The target is a DUF2093 domain-containing protein from Pseudomonadota.

Target sequence: MADIQGLAVLHYDTPHFDVVRPGQFVLCAVSGARIDLEDLKYWSAEFQEAYRGPEEATRSFLEHRGAGFR

Starting nanobody, numbered sequentially along the chain: EVQLVESGGGVVQPGGSLRLSCAASGFTFSRHTMYWYRQAAGIERELIASITSYGVTVYVDSVKGRFTISRDNSENTMYLQMNSLRAEDTGLYYCAKIKPSYYIDDSDDDPYDYWGQGTLVTVSS

Backbone model:
């Protein structure tokens, strides 16, 4: 299939996401790991980024909101 | 509030290079994934590259090995280095980011914050 390399663009909401651009996967913002859409469970609606797992999600929230975590 | 200003487009010959810039303001640039899109004649606007807050990059096949997306968080600027340009690369180039979701999904809003005028790239002999 000539999907543009299978990369999707999503709009992350709570509790679900909407497809902006069709595709088969997204990448973890932290690690670059491929996340098939059927396996996608962790994301930030604030930063509009996906994570492969809870550790990456937690790391991103703490590191990117570091100043605000005071 | 959010502003994205594209620049660096121009006319080049096939095989040439251009470097596009996307100057960002009105949001915390370093914390957001940024995208480059292009719109060529007869084609809908298409994603060509993206870069995450941690610097993870992805490219469509047609530009892999020729284009390099990068960001300079100290300058709030994203770049697209385009090498080995082809006639097929001609089009308007836009940078974009997706709105944060602060509300229950209402679907009346465009998910992208800002679509500016773009910067025109013309590849012709």
């Amino acid at each position: 299939m000539a999907d543009i390399q299978g990369l999707a663009v999503l709009h992350y909401d709570t509790p679900h996401f909407d497809v902006v651009r069709p595709g088969q996967f997204v990448l973890c913002a932290v690690s670059g790991a491929r996340i098939d859409l059927e396996d996608l469970k962790y994301w930030s609606a604030e930063f509009q980024e996906a994570y492969r797992g809870p550790e990456e999600a937690t790391r991103s929230f703490l590191e990117h909101r570091g100043a605000g975590f005071r | 509030e959010v502003q994205l200003v594209e620049s660096g487009g121009g006319v080049v010959q096939p095989g040439g290079s251009l470097r596009l810039s996307c100057a960002a303001s009105g949001f915390t640039f370093s914390r957001h994934t940024m995208y480059w899109y292009r719109q060529a004649a007869g084609i809908e606007r298409e994603l060509i590259a993206s870069i995450t807050s941690y610097g993870v990059t992805v490219y469509v096949d047609s530009v892999k090995g020729r284009f390099t997306i990068s960001r300079d968080n100290s300058e709030n600027t994203m770049y697209l280095q385009m090498n080995s340009l082809r006639a097929e690369d001609t089009g308007l180039y836009y940078c974009a980011k997706i709105k944060p979701s602060y509300y229950i999904d209402d679907s009346d809003d465009d998910p992208y914050d800002y679509w500016g005028q773009g910067t025109l790239v013309t590849v012709s002999s």

All structures and outcomes here come from computation, and none from experiment.

The first step is S30H+T52I+S53R+S101K. In the binder, Ser30 grazes target His64, Thr52 hydrogen-bonds to the backbone of target Ala29, Ser53 bonds to target Glu49, and Ser101 bonds to target Asp13 and Ala45. In the modelled complex, the variant binds far less favorably than the starting design, which remains the baseline. No reliable pose emerges. Larger side chains may disrupt these close polar contacts, but no single mutation can be blamed.

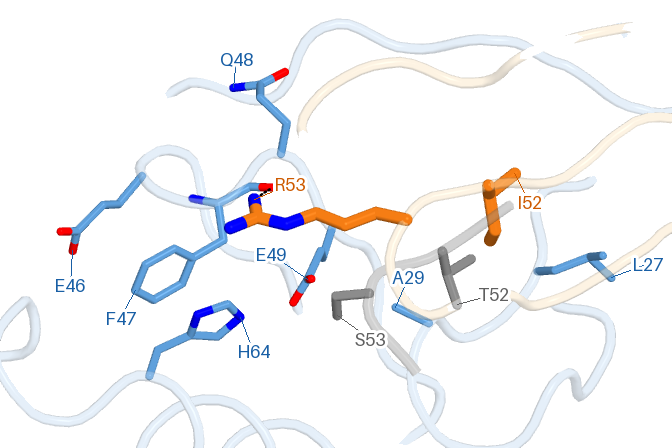
S53R and T52I near target Ala29 and Glu49, with old side chains gray, new ones orange and target residues blue. In every panel, a dashed line is a polar contact in that particular model; the discussion ignores those that don't recur across predictions.

D113W replaces a CDR3 aspartate that has no lasting contact with the target. Upon this mutation, the complex is predicted to form more readily, and the variant becomes the baseline. The tryptophan lies against target Val9 and Val20, while the backbone of binder Lys99 loses its hydrogen bond to target Gln48. Covering nonpolar valines with a broad indole ring probably outweighs that loss.

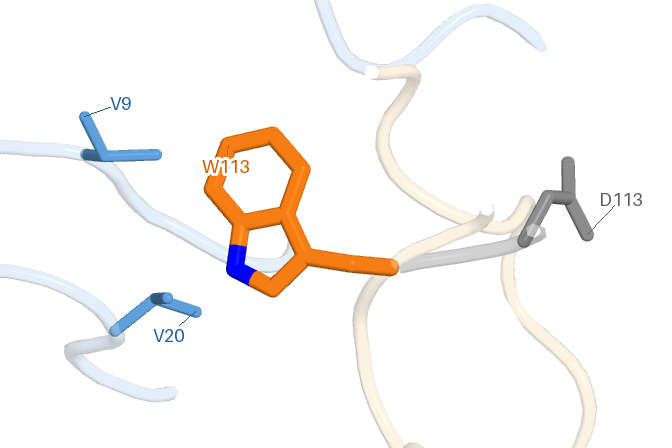
D113W beside target Val9 and Val20, with the old binder laid onto the new pose.

S101P alters a CDR3 serine that rests on target Asp13 and Ala45 and bonds to the latter backbone to backbone. Computed against the baseline, the outcome is essentially flat for binding, and the mutation is not kept. Proline, which has no amide hydrogen, lacks that bond but keeps the packing and reaches target His11, as does binder Ile104. The added contact may offset the missing bond.

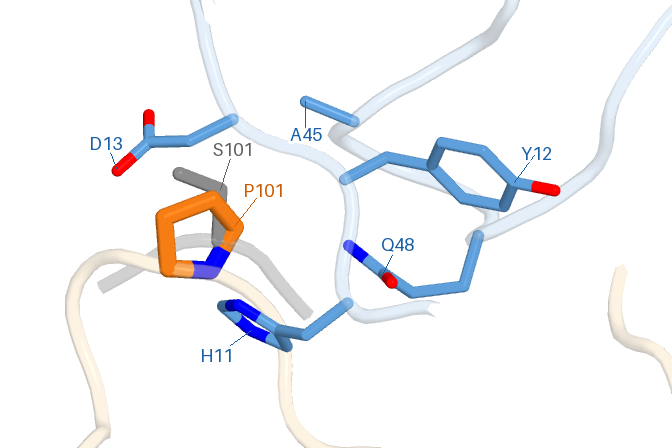
S101P with target His11, Asp13 and Ala45.

Y54L exchanges a CDR2 tyrosine that lies against target Val30 and Glu63 and hydrogen-bonds to the glutamate. For this variant, predicted affinity falls relative to the baseline. Leucine touches target Val30 and the helix residues Ser60, Glu63 and His64, but its side chain cannot hydrogen-bond. Elsewhere, binder Ser53 gains a bond to target His64, binder Ser101 loses its bond to target Ala45, and binder Val58 leaves target Ile4. Wider aliphatic contact seems a poor substitute for a polar ring.

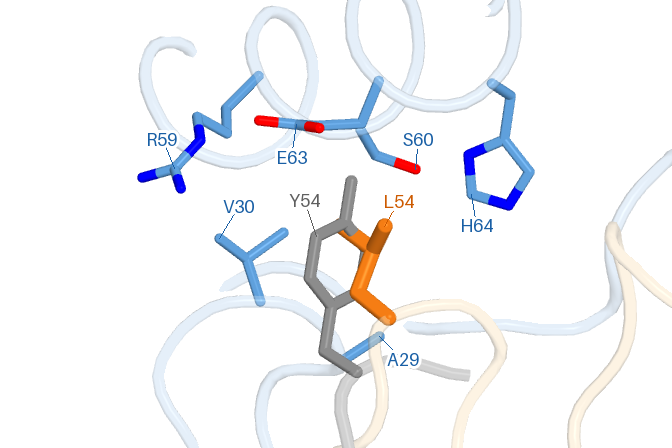
Y54L among target Val30, Ser60, Glu63 and His64.

Y54H tests the same tyrosine, with its contacts to target Val30 and Glu63. In the model, the variant binds about as favorably as the baseline, and tyrosine stays. Histidine sits against target Val30 and Ser60 and preserves the bond to target Glu63. Taken with the leucine result, this suggests that the site suits a ring able to donate a hydrogen bond.

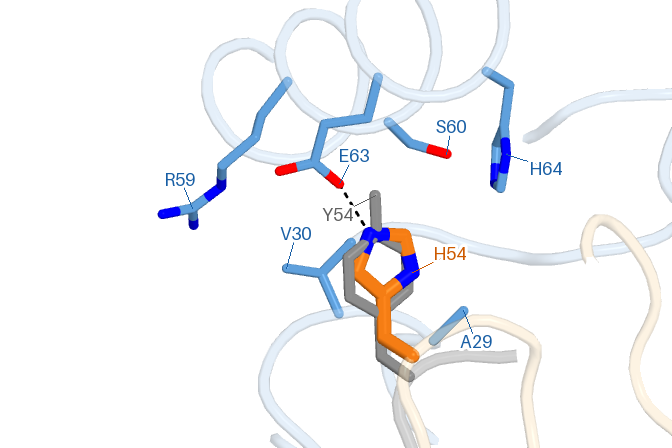
Y54H with target Val30, Ser60 and Glu63.

The next step is H32V+V56L+I98L+P100Y. Binder His32 contacts target Phe47, Val56 meets target Gly32, Ile98 spans target Val9, His11 and Gln48, and the Pro100 backbone bonds to target His11. With these mutations, the complex is expected to form far less readily, and all are dropped. Leu56 adds target Leu27, but Leu98 retains only target Gln48, and Val32 and Tyr100 make only glancing contact. Binder Thr33 also loses its backbone bond to target Glu49, and Thr52 parts from target Ala29. The cost is probably spread across the loops.

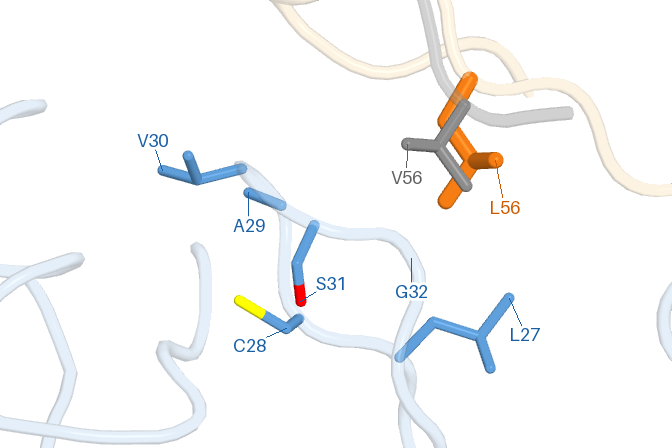
V56L near target Leu27 and Gly32.

T52Y enlarges the CDR2 threonine that nestles against target Ala29 and bonds to its backbone. Compared with the baseline, the computed outcome is negative for binding, so threonine remains. Tyrosine touches target Leu27 and Ala29 without making the bond. Its hydroxyl likely lies too far from the binder's main chain to serve the same partner.

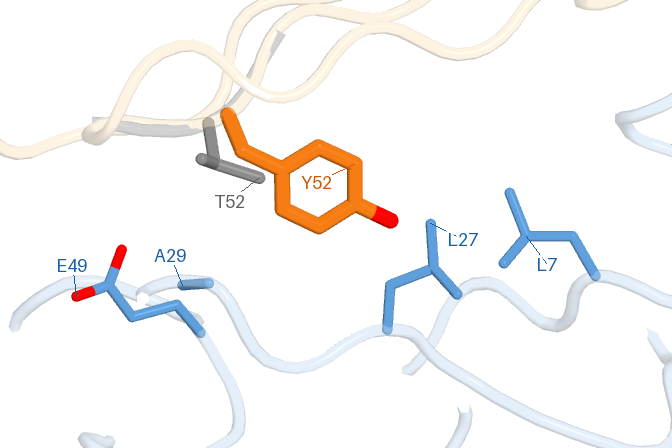
T52Y beside target Leu27 and Ala29.

T33H replaces a CDR1 threonine that bonds to target Glu49 through both backbone and side chain. Predicted affinity drops below the baseline, and the mutation is set aside. Histidine still touches the glutamate but makes neither bond, and nothing else is gained, which plausibly accounts for the decline.

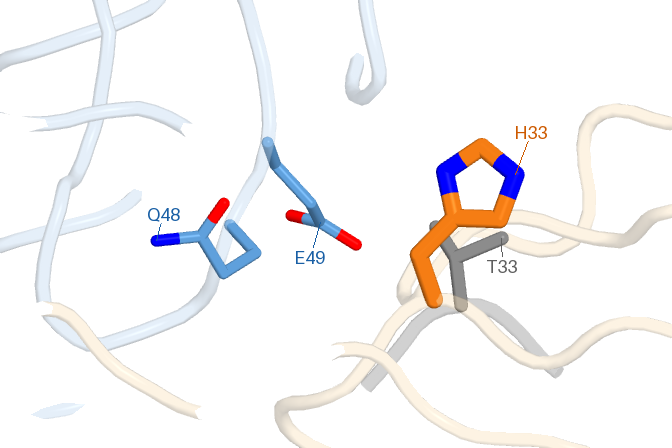
T33H with target Gln48 and Glu49.

V56W changes a CDR2 valine whose only steady partner is target Gly32. The variant is predicted to bind more favorably than the baseline and takes its place. Tryptophan covers target Ser31 and Gly32 and hydrogen-bonds to the backbone of target Val30, while binder Ile98 gains target Val20. Small loop residues leave their backbone accessible, which probably suits a flat ring carrying its own NH donor.

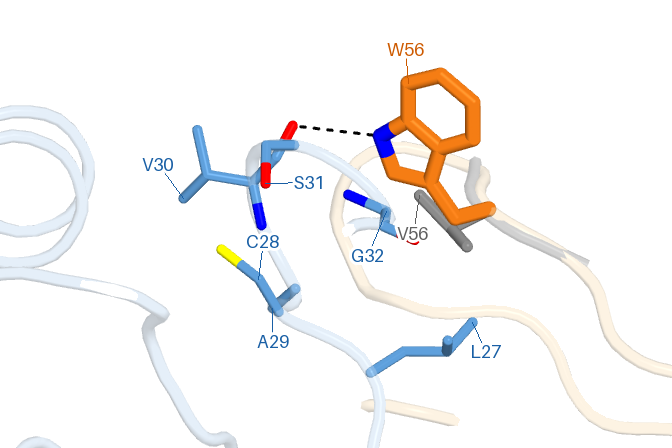
V56W along target Val30, Ser31 and Gly32.

In S30N+S50W+I98W+S101Y, the outgoing Ser30 and Ser50 brush target His64 and Leu7, respectively. Binder Ile98 contacts target Val9, His11, Val20 and Gln48, and binder Ser101 contacts target Asp13. Upon these mutations, the complex is predicted to form far less readily, and the baseline holds. The variant cannot be placed with confidence, so crowding by the new aromatic rings is only a conjecture.

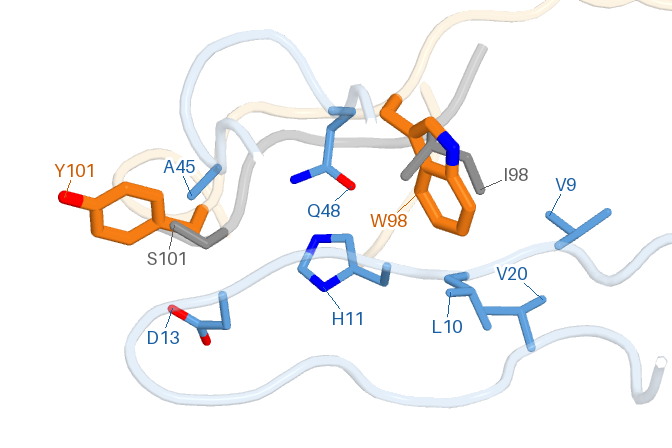
I98W and S101Y near target Val9, His11, Asp13 and Gln48.

T33I+T52V+I98L+I104V replaces the threonines bonded to target Glu49 and Ala29, along with two CDR3 isoleucines that share target His11 as a partner. The computed outcome is strongly negative for binding, leaving the baseline unchanged. Ile33 and Val52 still touch the target but form no hydrogen bonds, and binder Ser53 loses its backbone bond to target Glu49. Leu98 gives up target Val20, and Val104 has no stable contact. Lost polar pairing and thinner packing may both contribute.

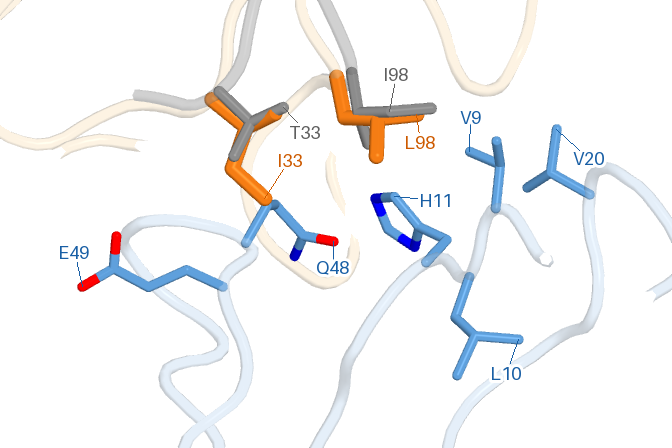
I98L and T33I with target Val9, His11, Gln48 and Glu49.

H32W+T33Q+V58A+S101V follows. Binder His32 touches target Phe47, Thr33 bonds to target Glu49, and Ser101 touches target Asp13, while binder Val58 meets target Ala2, Ile4, Leu7 and Leu27. For this variant, predicted affinity rises, and all four mutations enter the baseline. Trp32 spans target Phe47 and Gln48, Val101 spans target Asp13 and Ala45, and Ala58 keeps the target's two leucines. Gln33 has no steady partner, binder Ser53 loses its backbone bond to target Glu49, and Ile98 leaves target Val9 and Val20. The new packing may compensate, but the contacts do not fully explain the gain or single out its source.

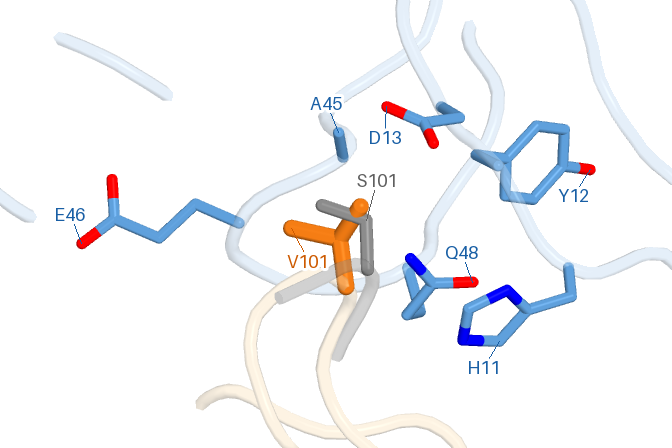
S101V near target His11, Asp13 and Ala45.

F29Y adds a hydroxyl to a CDR1 phenylalanine with no persistent target contact. In the model, the variant binds about as favorably as the baseline and is not adopted. Tyrosine finds no partner either, which likely explains the indifference.

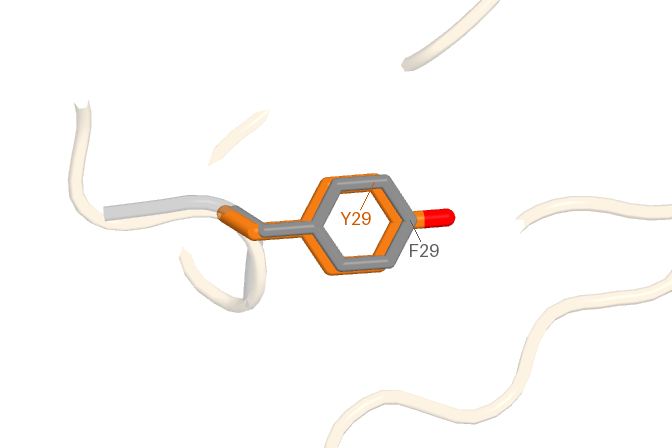
F29Y, with no target residue near enough to draw.

S53G removes the CDR2 side chain that hydrogen-bonds to target Glu49. Upon this mutation, the complex is expected to form far less readily, so serine is retained. Glycine makes no stable contact, and neighboring Tyr54 loses touch with target Ala29. With binder Thr33 already replaced, the serine appears to supply the binder's only remaining bond to this carboxylate. Glycine may also loosen the loop.

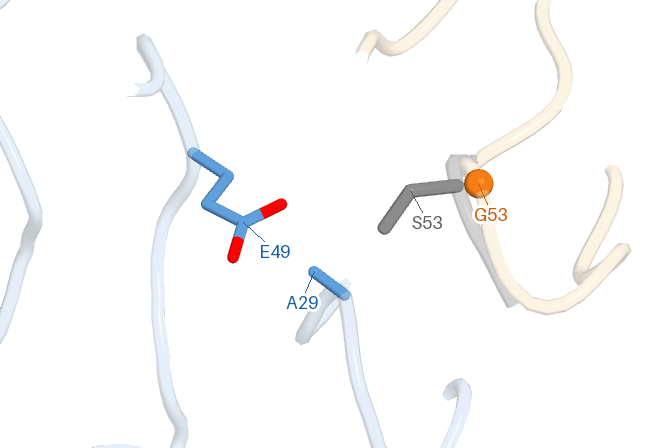
S53G with target Ala29 and Glu49.

The step Y35H+T52N+A58V+P100G starts from Tyr35 against target Val9, Thr52 bonded to target Ala29, Ala58 on target Leu7 and Leu27, and Pro100 skimming target His11. Computed against the baseline, the result is strongly negative for binding, and none is kept. His35 loses its contact, Asn52 keeps the bond without the packing, and Val58 holds only target Leu7. Binder Gly100, Trp32 and Lys97 engage the target's terminal Arg70, and binder Val60 gains target Ile4, but Ser53 loses its bond to target Glu49. The new contacts near the chain ends apparently cannot repay these losses.

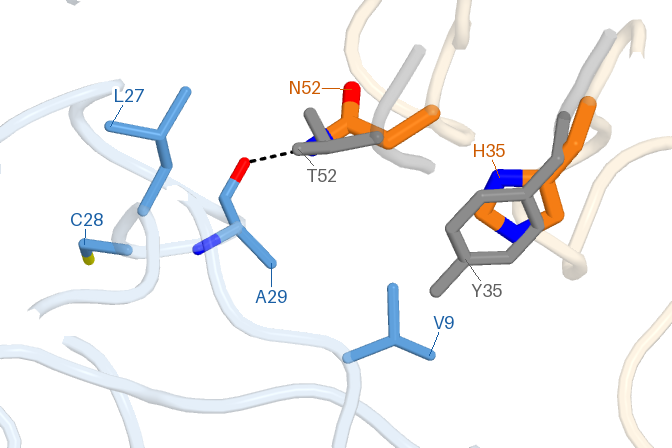
T52N and Y35H near target Val9, Leu27 and Ala29.

Y54I+Y59N+K99H+W113V alters the tyrosine bonded to target Glu63, another that grazes target Gln5, a lysine whose backbone bonds to target His11, and the tryptophan covering target Val9 and Val20. Predicted affinity falls steeply, and the baseline stands. There is no dependable pose to inspect, though earlier steps suggest that losing the rings at binder positions 54 and 113 contributes.

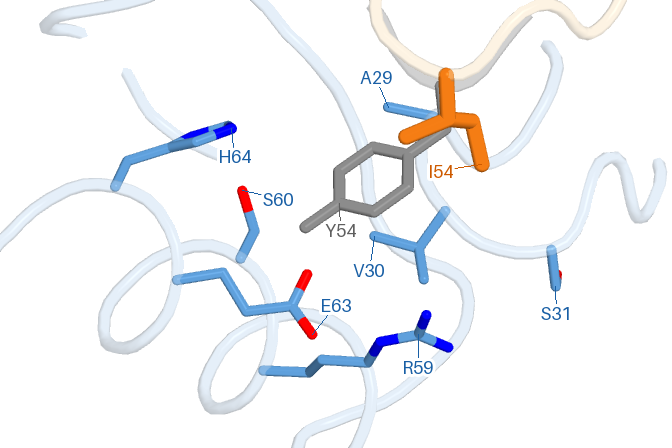
Y54I near target Val30, Glu63 and His64, with the variant laid onto the earlier design's pose.

T28I changes a CDR1 threonine that lacks a steady partner on the target. The variant is predicted to bind about as well as the baseline and is not carried forward. Isoleucine is equally unengaged, so its added hydrophobic surface presumably covers nothing on the target.

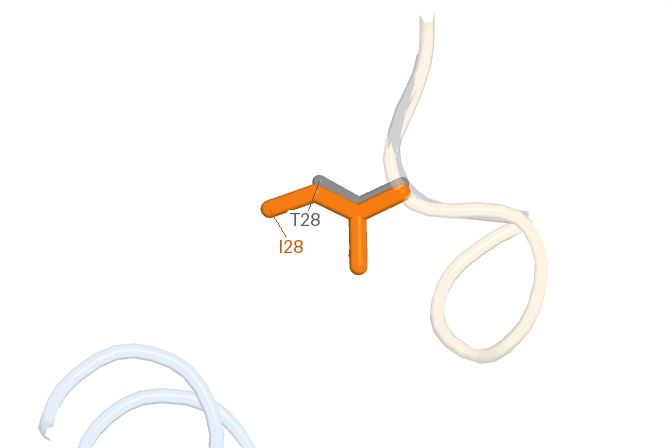
T28I, with no target residue within drawing range.

T57Y replaces a CDR2 threonine in faint contact with target Leu27. Upon this mutation, the complex is predicted to form less readily, and threonine stays. Tyrosine makes the same marginal contact, while binder Asp61 now lies close to target Asp3. Repulsion between these carboxylates may explain the decline.

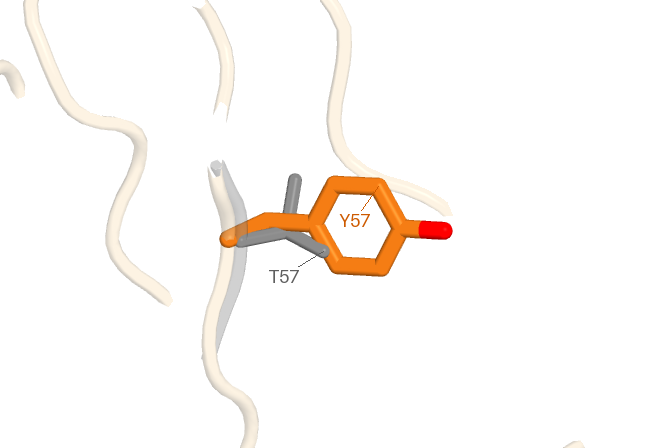
T57Y, with no target residue close enough to show.

The best design overall carries H32W+T33Q+V56W+V58A+S101V+D113W. It is predicted to bind far more favorably than the starting nanobody, with moderate confidence in the modelled interface.

Final sequence: EVQLVESGGGVVQPGGSLRLSCAASGFTFSRWQMYWYRQAAGIERELIASITSYGWTAYVDSVKGRFTISRDNSENTMYLQMNSLRAEDTGLYYCAKIKPVYYIDDSDDDPYWYWGQGTLVTVSS

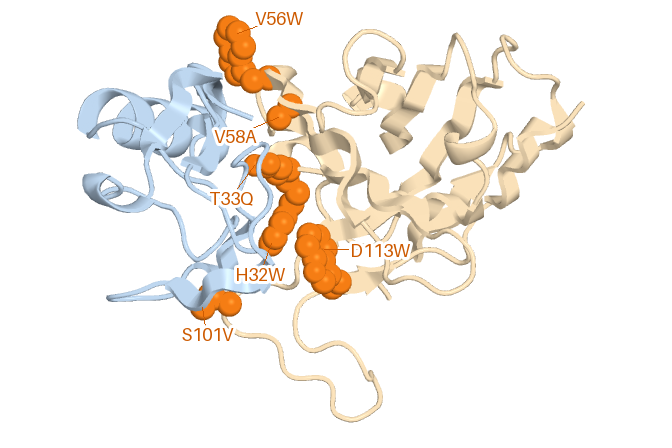
The final complex, with the target pale blue, the binder pale orange and side chains that differ from the start as orange spheres.

For this target, the predictions favor broad aromatic side chains around a few short hydrogen-bond donors. The clearest gains come from binder Trp113 over target Val9 and Val20, and binder Trp56 along the target loop from Val30 to Gly32. In CDR2, the predictions prefer small hydroxyl residues at positions 52 and 53, paired with the target's Ala29 backbone and Glu49, and a donor ring, tyrosine or histidine, at 54 facing target Glu63. Binder Trp32, Gln33, Ala58 and Val101 are supported only as a set. Binder Tyr35 and Ile98 supply further packing, although neither is tested alone.

The changes to avoid, by these predictions, are those that surrender a hydrogen bond without adequate return, such as tyrosine at 52, glycine at 53, leucine at 54 or histidine in place of Thr33. Added bulk at the largely unengaged binder positions 28, 29 and 57 brings no predicted benefit, and at 57 it carries a cost.